The target is the RNA polymerase-binding protein DksA from Desulfobacterales.

Target sequence: MEEKDLEYFTQLLNTQLAELENRTKYTDIREMTQNNGLQDPLDIASSDMEKNMLLRIRERESRLISKIKQALELIAEGTYGTCEICGDDIPVKRLEARPVTTQCIECKTREELIERIRQNK

Starting minibinder sequence: PPRERRKERMKAALERIRRAVLRFFQRLIQRLKALGGEGARLVAIAKRIQRAILWTITFMEYAVDAMQ

This is the structural model for those sequences.
């Protein structure tokens, strides 16, 4: 992995991390869960759906933050851009499209196929 | 639940081993490339060994997931 490519991905990942951490820190879930003055059963059901959607978004953002931190650790260790499953180099184009990926396309495709087989029975 | 925490600890240990394997082979392959000649020819062998070790770790992770 070329040094200029590592600098590019480090800057990209730090920018994404800062954006996500700011959103998480400044969006207080308590503000979203406060009761409004409306006690109509339909309004209550709509509020519960919104809370559930927000929690799912928070969980996805938390996982993405963890993946970004992992990718930055890999850069510091010198292993960023190496597939964790087979050890092959991950093409820069794949990293540009998915900077947090730790697997080459072949290994990722195999993992997704195995997952579908397990669910399909 | 204690079973799930034990599985998570075992998978964390495997992940640390995977990281160590990746670091070791990254350094080894760079040294072999820097030597040129015979060293560069050994890179392909080192990559095959790395692949085998990494696949073994992945198999062990699947086995941990299957534990009761």
């Amino acid at each position: 992995m070329e040094e200029k490519d590592l600098e590019y991905f480090t800057q990209l990942l730090n920018t994404q991390l800062a954006e996500l951490e700011n959103r998480t820190k400044y969006t207080d879930i308590r503000e979203m869960t406060q009761n409004n003055g409306l006690q109509d059963p339909l309004d209550i059901a709509s509020s519960d759906m919104e809370k559930n959607m927000l929690l799912r978004i928070r969980e996805r953002e938390s996982r993405l933050i963890s993946k970004i931190k992992q990718a930055l650790e890999l850069i510091a260790e010198g292993t960023y851009g190496t597939c964790e499953i087979c050890g092959d180099d991950i093409p820069v184009k794949r990293l540009e499209a998915r900077p947090v990926t730790t697997q080459c396309i072949e290994c990722k495709t195999r993992e997704e196929l195995i997952e579908r087989i397990r669910q399909n029975k | 639940p204690p079973r799930e925490r034990r599985k998570e600890r075992m998978k964390a240990a495997l992940e640390r081993i995977r990281r160590a394997v990746l670091r070791f082979f990254q350094r080894l392959i760079q040294r072999l490339k820097a030597l040129g000649g015979e060293g560069a020819r050994l890179v392909a062998i080192a990559k095959r060994i790395q692949r085998a070790i990494l696949w073994t770790i992945t198999f062990m992770e699947y086995a941990v997931d299957a534990m009761q």

All structures and outcomes here are model predictions, and none has been checked by experiment.

What happens when the binder's second helix takes Q50R and R51K together? The mutant is more likely to bind, by the model, and becomes the reference, the design on which further mutations are made. Where Q50 only grazes the target's T82 and G87, the longer arginine rests against G87 and hydrogen-bonds to its backbone. K51 does what R51 did, touching target C86 and forming a salt bridge with D88. Elsewhere, binder Q26 replaces L22 against target T79, and binder D65 gains a salt bridge to target R118. The new hydrogen bond may help, but neither mutation is tested alone.

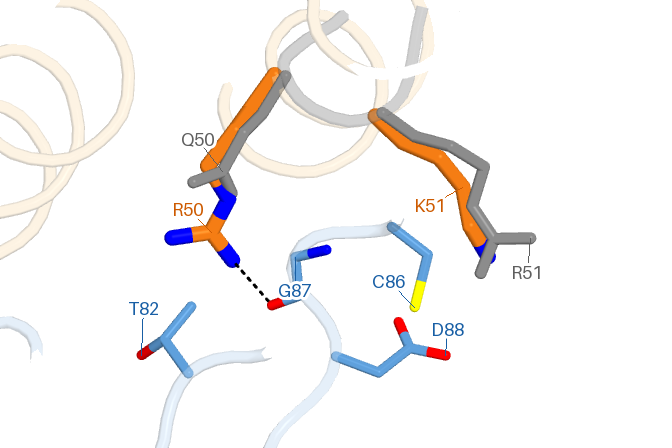
Q50R and R51K are shown with old side chains in gray, new ones in orange, and target residues T82, C86, G87 and D88 in blue. Dashes in these pictures mark polar contacts in a single prediction; the text goes by what most predictions agree on, which may be fewer bonds.

What does L54E, a turn further along that helix, do? It is predicted to destabilize the complex severely. In the reference, the leucine sits against the target's I85 and C86; with glutamate there, the model cannot place the binder reliably. Pressing a charge against these nonpolar side chains probably costs too much, since it has to shed water to fit.

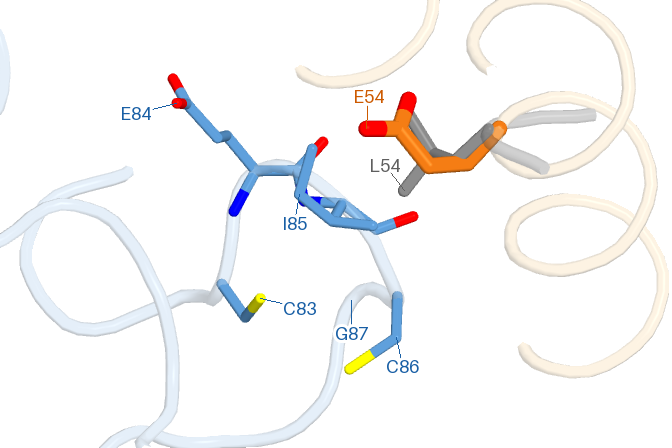
L54E is overlaid on the reference pose beside target residues C83 to G87.

How does R18T, in the first helix, fare alongside R50Y? By the model, this mutant is far less likely to bind. Both arginines hydrogen-bond to the target's backbone, R18 at E84 and R50 at G87. Threonine has much less reach, and tyrosine offers a rigid ring in place of a flexible, charged chain. No convincing arrangement emerges, and either mutation could be responsible.

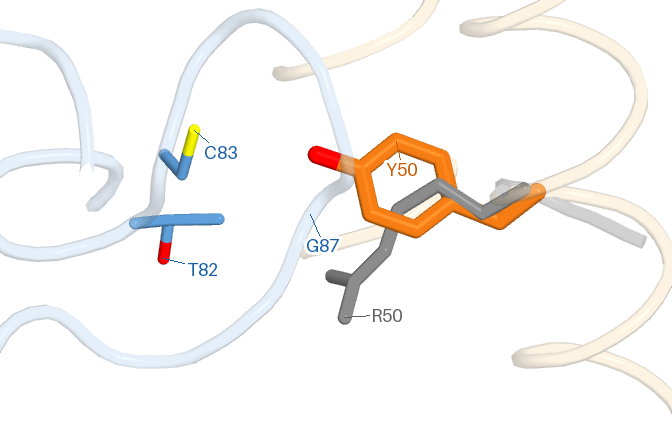
R50Y is laid onto the reference pose near target T82, C83 and G87.

What about R18N, R19Y and W55I? The trio is predicted to be strongly destabilizing. Besides shortening residue 18, it removes the charge that pairs binder R19 with target E77, and the large ring that W55 lays against target I85 and R110. With both helices altered and no dependable structure to inspect, the effects cannot be separated.

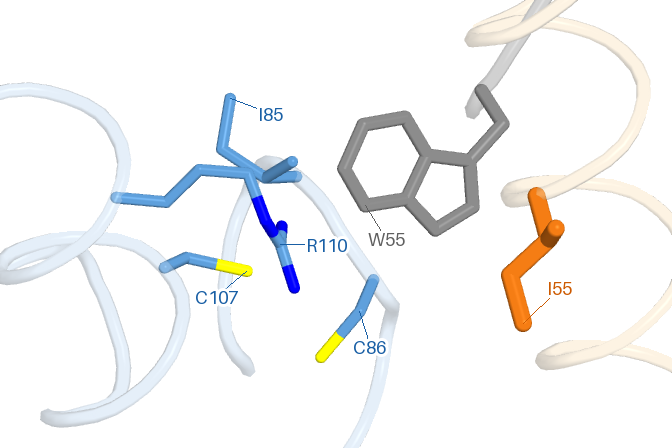
W55I appears with target I85, C86, C107 and R110.

How does the binder respond to R18Y and R19Y with T58I? The model makes it much less likely to bind and finds no settled position for it. T58, in the second helix, only brushes target I85, whereas the two arginines engage target E84 and E77. Losing positive charge opposite those acidic residues is a plausible cause.

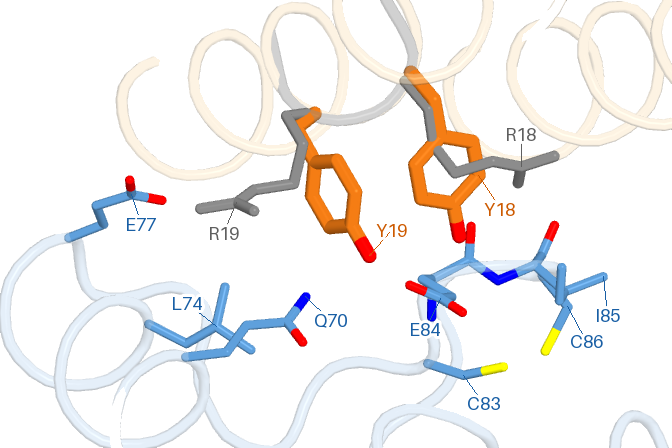
R18Y and R19Y are superimposed on the reference pose, with target residues including L74, E77 and E84.

Where do L22E, R23Q and K51R lead? They lead to a large predicted destabilization, with the binder's placement left uncertain. In the first helix, L22 leans on target E84, so glutamate here would bring two negative charges together. R23Q also gives up a salt bridge to target E77. K51R seems a weaker suspect, because it restores the starting residue, which makes the same contacts as lysine.

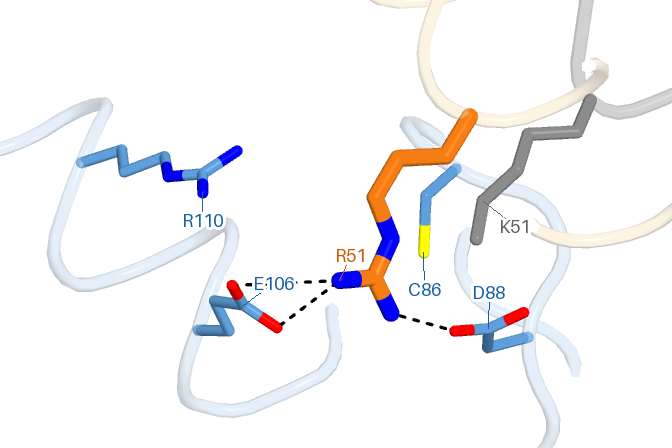
K51R is shown among target C86, D88, E106 and R110.

What if R18N is paired with Q26R? Binding becomes far less likely, by the model. The reference has R18 on target E84 and, two turns along the helix, Q26 against target G78 and T79. The mutant keeps the same net charge yet has no reliable fit, which suggests that where an arginine sits matters.

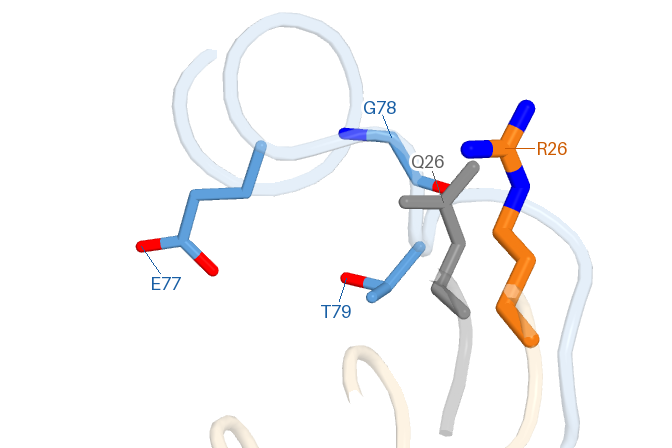
Q26R is drawn next to target E77, G78 and T79.

How does a positive charge at position 54 fare, as L54R? It is predicted to destabilize the complex greatly, and the model again cannot settle on a docked structure. Single mutations to either charge now give the same result, so the leucine's hydrophobic fit against target I85 and C86 is probably what counts.

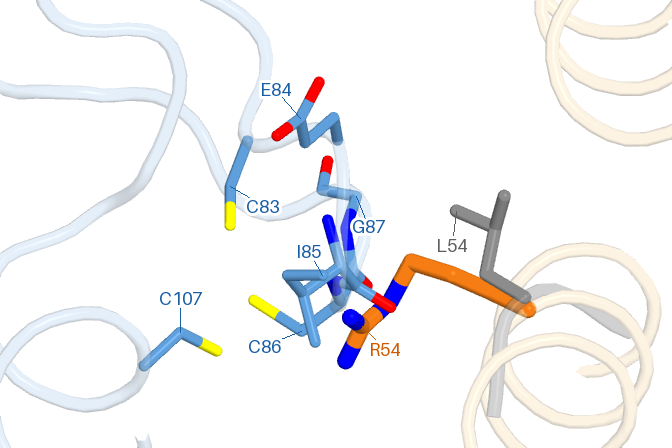
L54R is overlaid on the reference pose with target C83 to G87 and C107.

What comes of R23I and R50M? The mutant is less likely to bind, by the model. I23 still touches target E77 and M50 still touches target G87, but these nonpolar side chains cannot supply the salt bridge and backbone hydrogen bond. Binder K51 and W55 also slip off target C86 and I85, respectively. New contacts, including a hydrogen bond from binder Q26 to target T82, apparently do not compensate.

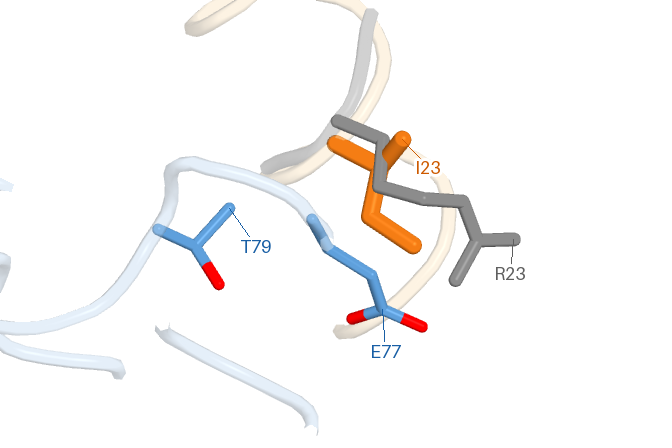
R23I is shown with target E77 and T79.

What is the effect of R19Y, L22I and D65E? Together they are predicted to destabilize the complex. Y19 trades the salt bridge to target E77 for contact with L74 and a hydrogen bond to E84, while I22 reaches target T79 and T82 as well as E84. In the second helix, however, E65 loses the pairing with target R118 despite keeping its charge, and K51 loses its pairing with target D88. The lost salt bridges may outweigh the added packing.

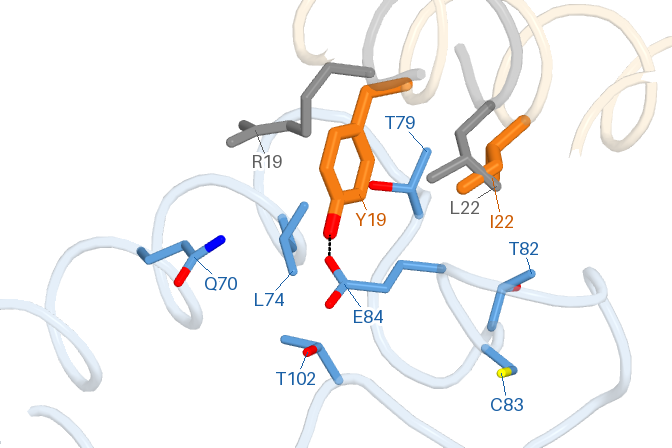
R19Y and L22I appear with target residues including L74, T79, T82 and E84.

And if L22I comes with R18L and K51R? The model finds this mutant far less likely to bind and gives it no trustworthy placement. I22 and R51 have each appeared in docked designs, so suspicion falls on R18L, whose side chain cannot hydrogen-bond to the backbone of target E84. Every mutant lacking R18 has fared very poorly, although none changes it alone.

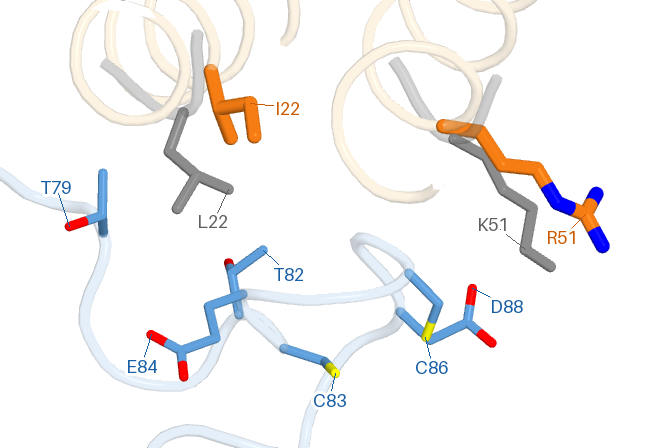
L22I and K51R are laid onto the reference pose near target residues including T79, E84, C86 and D88.

What does W55Y do by itself? It is predicted to stabilize the complex, and this mutant becomes the reference. Tryptophan spans target I85 and R110, while tyrosine lies against I85 and C86, the same pair that binder L54 covers. The smaller aromatic ring may fit this part of the target's loop more neatly.

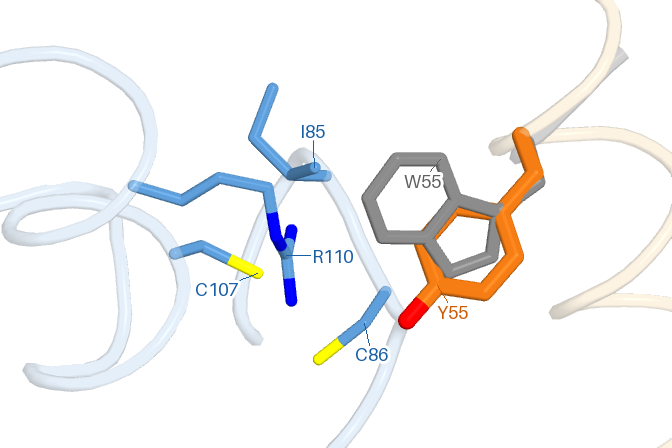
W55Y is shown beside target I85, C86, C107 and R110.

How do E15R and R50P compare with the new reference? They make binding much less likely, by the model, and leave no clear docking position. Binder E15, in the first helix, sits near target E84, so reversing its charge should in principle ease a repulsion. Proline, though, removes the side chain that bonds to target G87 and tends to disrupt a helix, which could mask any benefit.

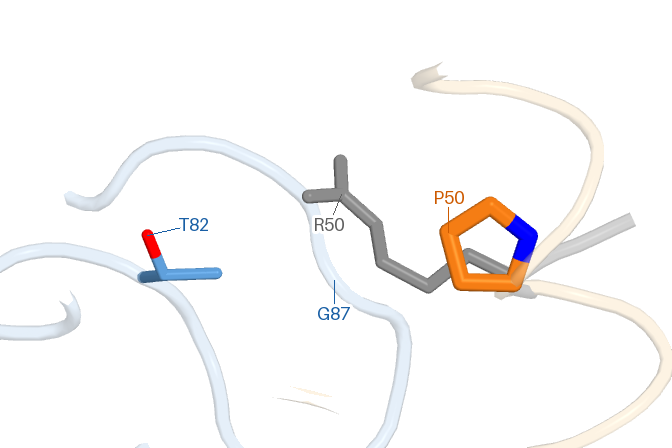
R50P is drawn with target T82 and G87.

What follows from E15Q, Y55A and Y62V? The set is predicted to destabilize the complex. Q15 removes the like charge near target E84 and makes only glancing contact. Meanwhile, A55 no longer reaches target I85 and C86, V62 loses the tyrosine's hold on target I114, and binder K51 comes away from C86. The lost packing probably outweighs any relief from repulsion.

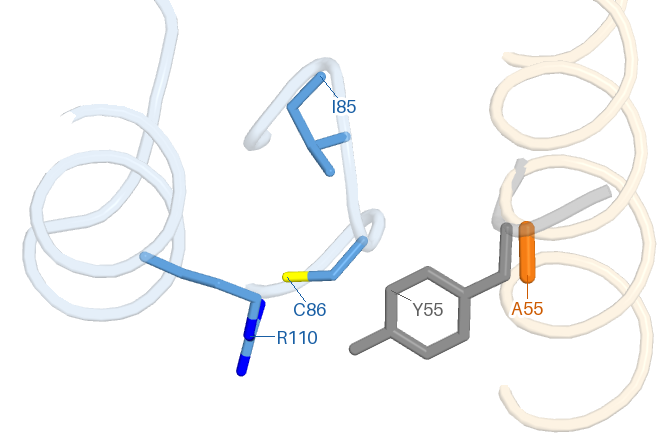
Y55A appears with target I85, C86 and R110.

How about R23L together with L54Q? By the model, the mutant is far less likely to bind, and its position on the target is unresolved. R23L removes a salt bridge to target E77, while L54Q puts a polar amide against target I85 and C86. This fits a need for a nonpolar residue at 54, though R23L may share the blame.

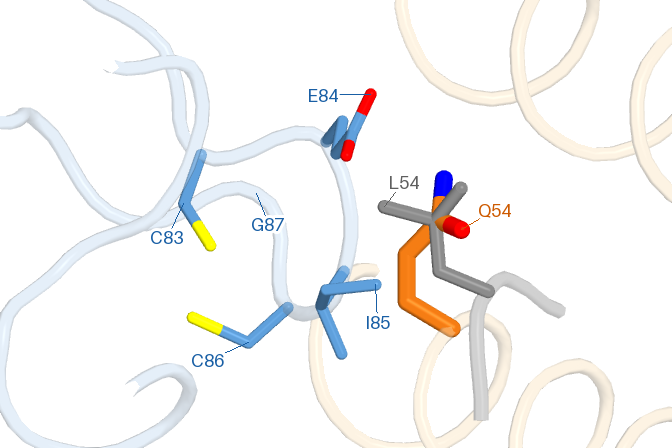
L54Q is shown alongside target residues C83 to G87.

Does I17L, in the first helix, make a difference? Predicted stability is about the same, and the reference stays as it is. Neither isoleucine nor leucine makes lasting contact with the target here, and the two are alike in size and hydrophobicity.

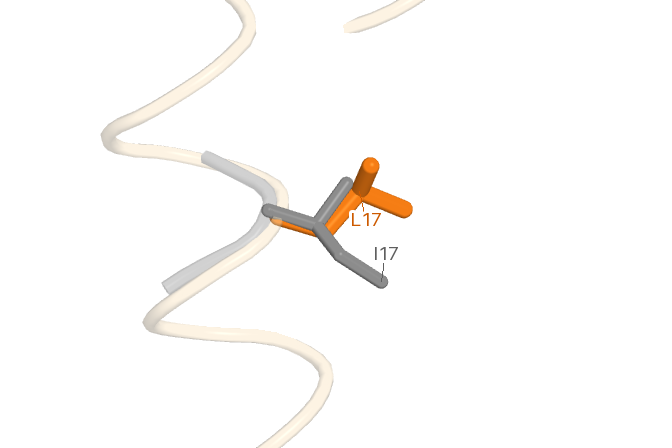
I17L is shown with no target residue close enough to draw.

What if I17L is joined by Q26A and A66D? This combination is more likely to bind, by the model, and becomes the reference. L17 stays clear of the target, A26 only skims the G78 and T79 that glutamine rested on, and D66, near the end of the second helix, lightly touches target R118. An extra negative charge near that arginine may help, as may alanine's preference for helices. The contacts alone do not explain the gain.

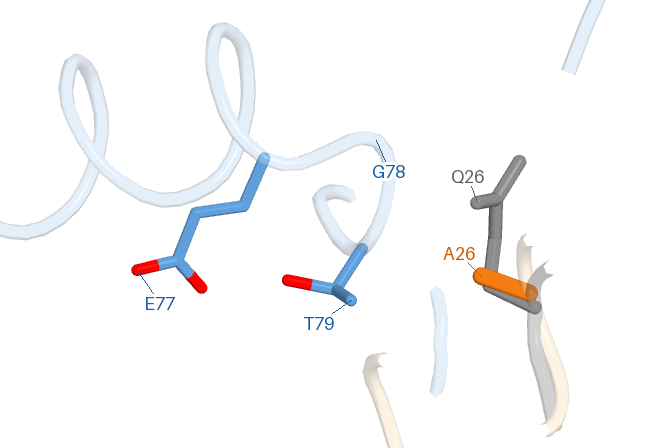
Q26A is drawn beside target E77, G78 and T79.

How does Y62R play out in the second helix? The model rates it about as likely to bind as the reference, which keeps its tyrosine. Firm contact with target I114 gives way to light touches on R110, I114 and R118. The ring at 62 therefore seems dispensable, hinting that Y55A mattered more when both tyrosines were replaced.

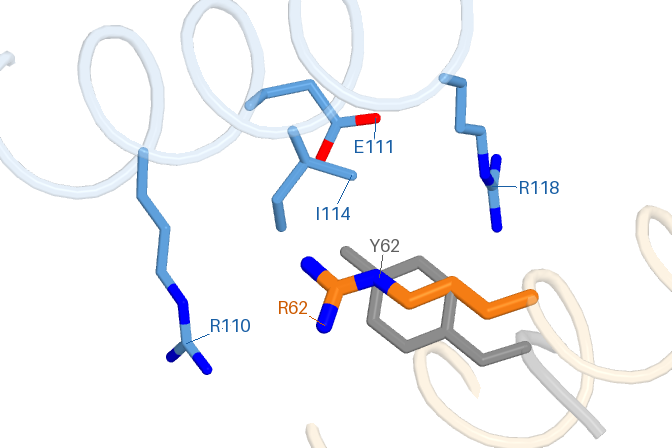
Y62R appears among target R110, E111, I114 and R118.

What does L42A, early in the second helix, change? It leaves the predicted stability of the complex essentially level and is not carried forward. Neither side chain has a persistent contact with the target, which probably explains why the smaller one is tolerated.

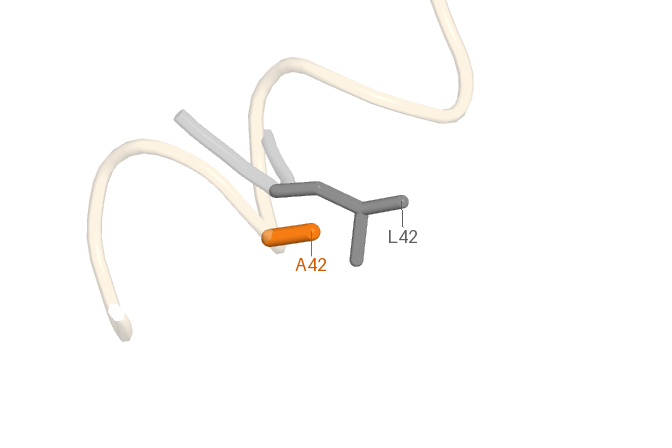
L42A is shown without target residues, as none lies near enough.

The best design overall carries I17L, Q26A, Q50R, R51K, W55Y and A66D. By the model, it is far more likely to bind than the starting design, and its interface is predicted with confidence.

Final sequence: PPRERRKERMKAALERLRRAVLRFFARLIQRLKALGGEGARLVAIAKRIRKAILYTITFMEYAVDDMQ

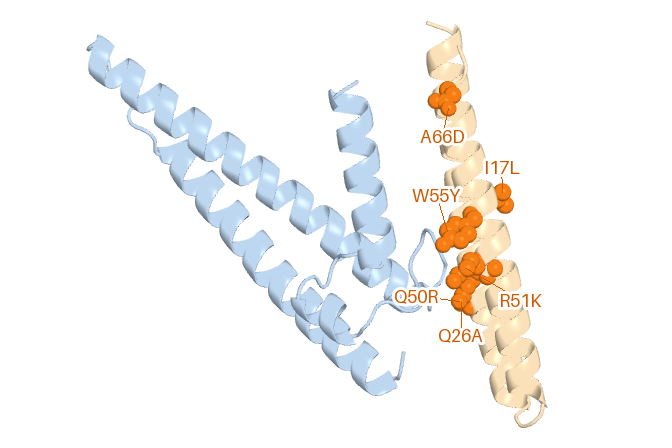
The whole final complex is shown with the target in pale blue, the binder in pale orange, and side chains that differ from the start as orange spheres.

For this target, the predictions favor a binder that grips the loop from E84 to D88 with a hydrophobic center and positively charged flanks. The clearest evidence concerns the center: leucine at binder position 54 covers target I85 and C86, and tyrosine at 55, resting on C86 in the final design, is preferred to tryptophan. On the flanks, binder R18 and R50 reach the target's backbone at E84 and G87, and K51 pairs with target D88. Long, basic side chains appear to suit these positions, though that reading comes from combined mutations.

Further out, binder L22 lies against target E84, R23 against target E77 and Y62 against target I114, while D65 forms a salt bridge with target R118. The earlier salt bridges to E77 are absent from the final model, and position 62 also accepts arginine, so these edges seem more forgiving.

Above all, the predictions argue against a charge at position 54. More tentatively, they disfavor a neutral polar residue there, replacing R18, an acid at 22, proline at 50, shrinking 55 to alanine, and trading the arginines at 23 and 50 for side chains that offer only nonpolar contact.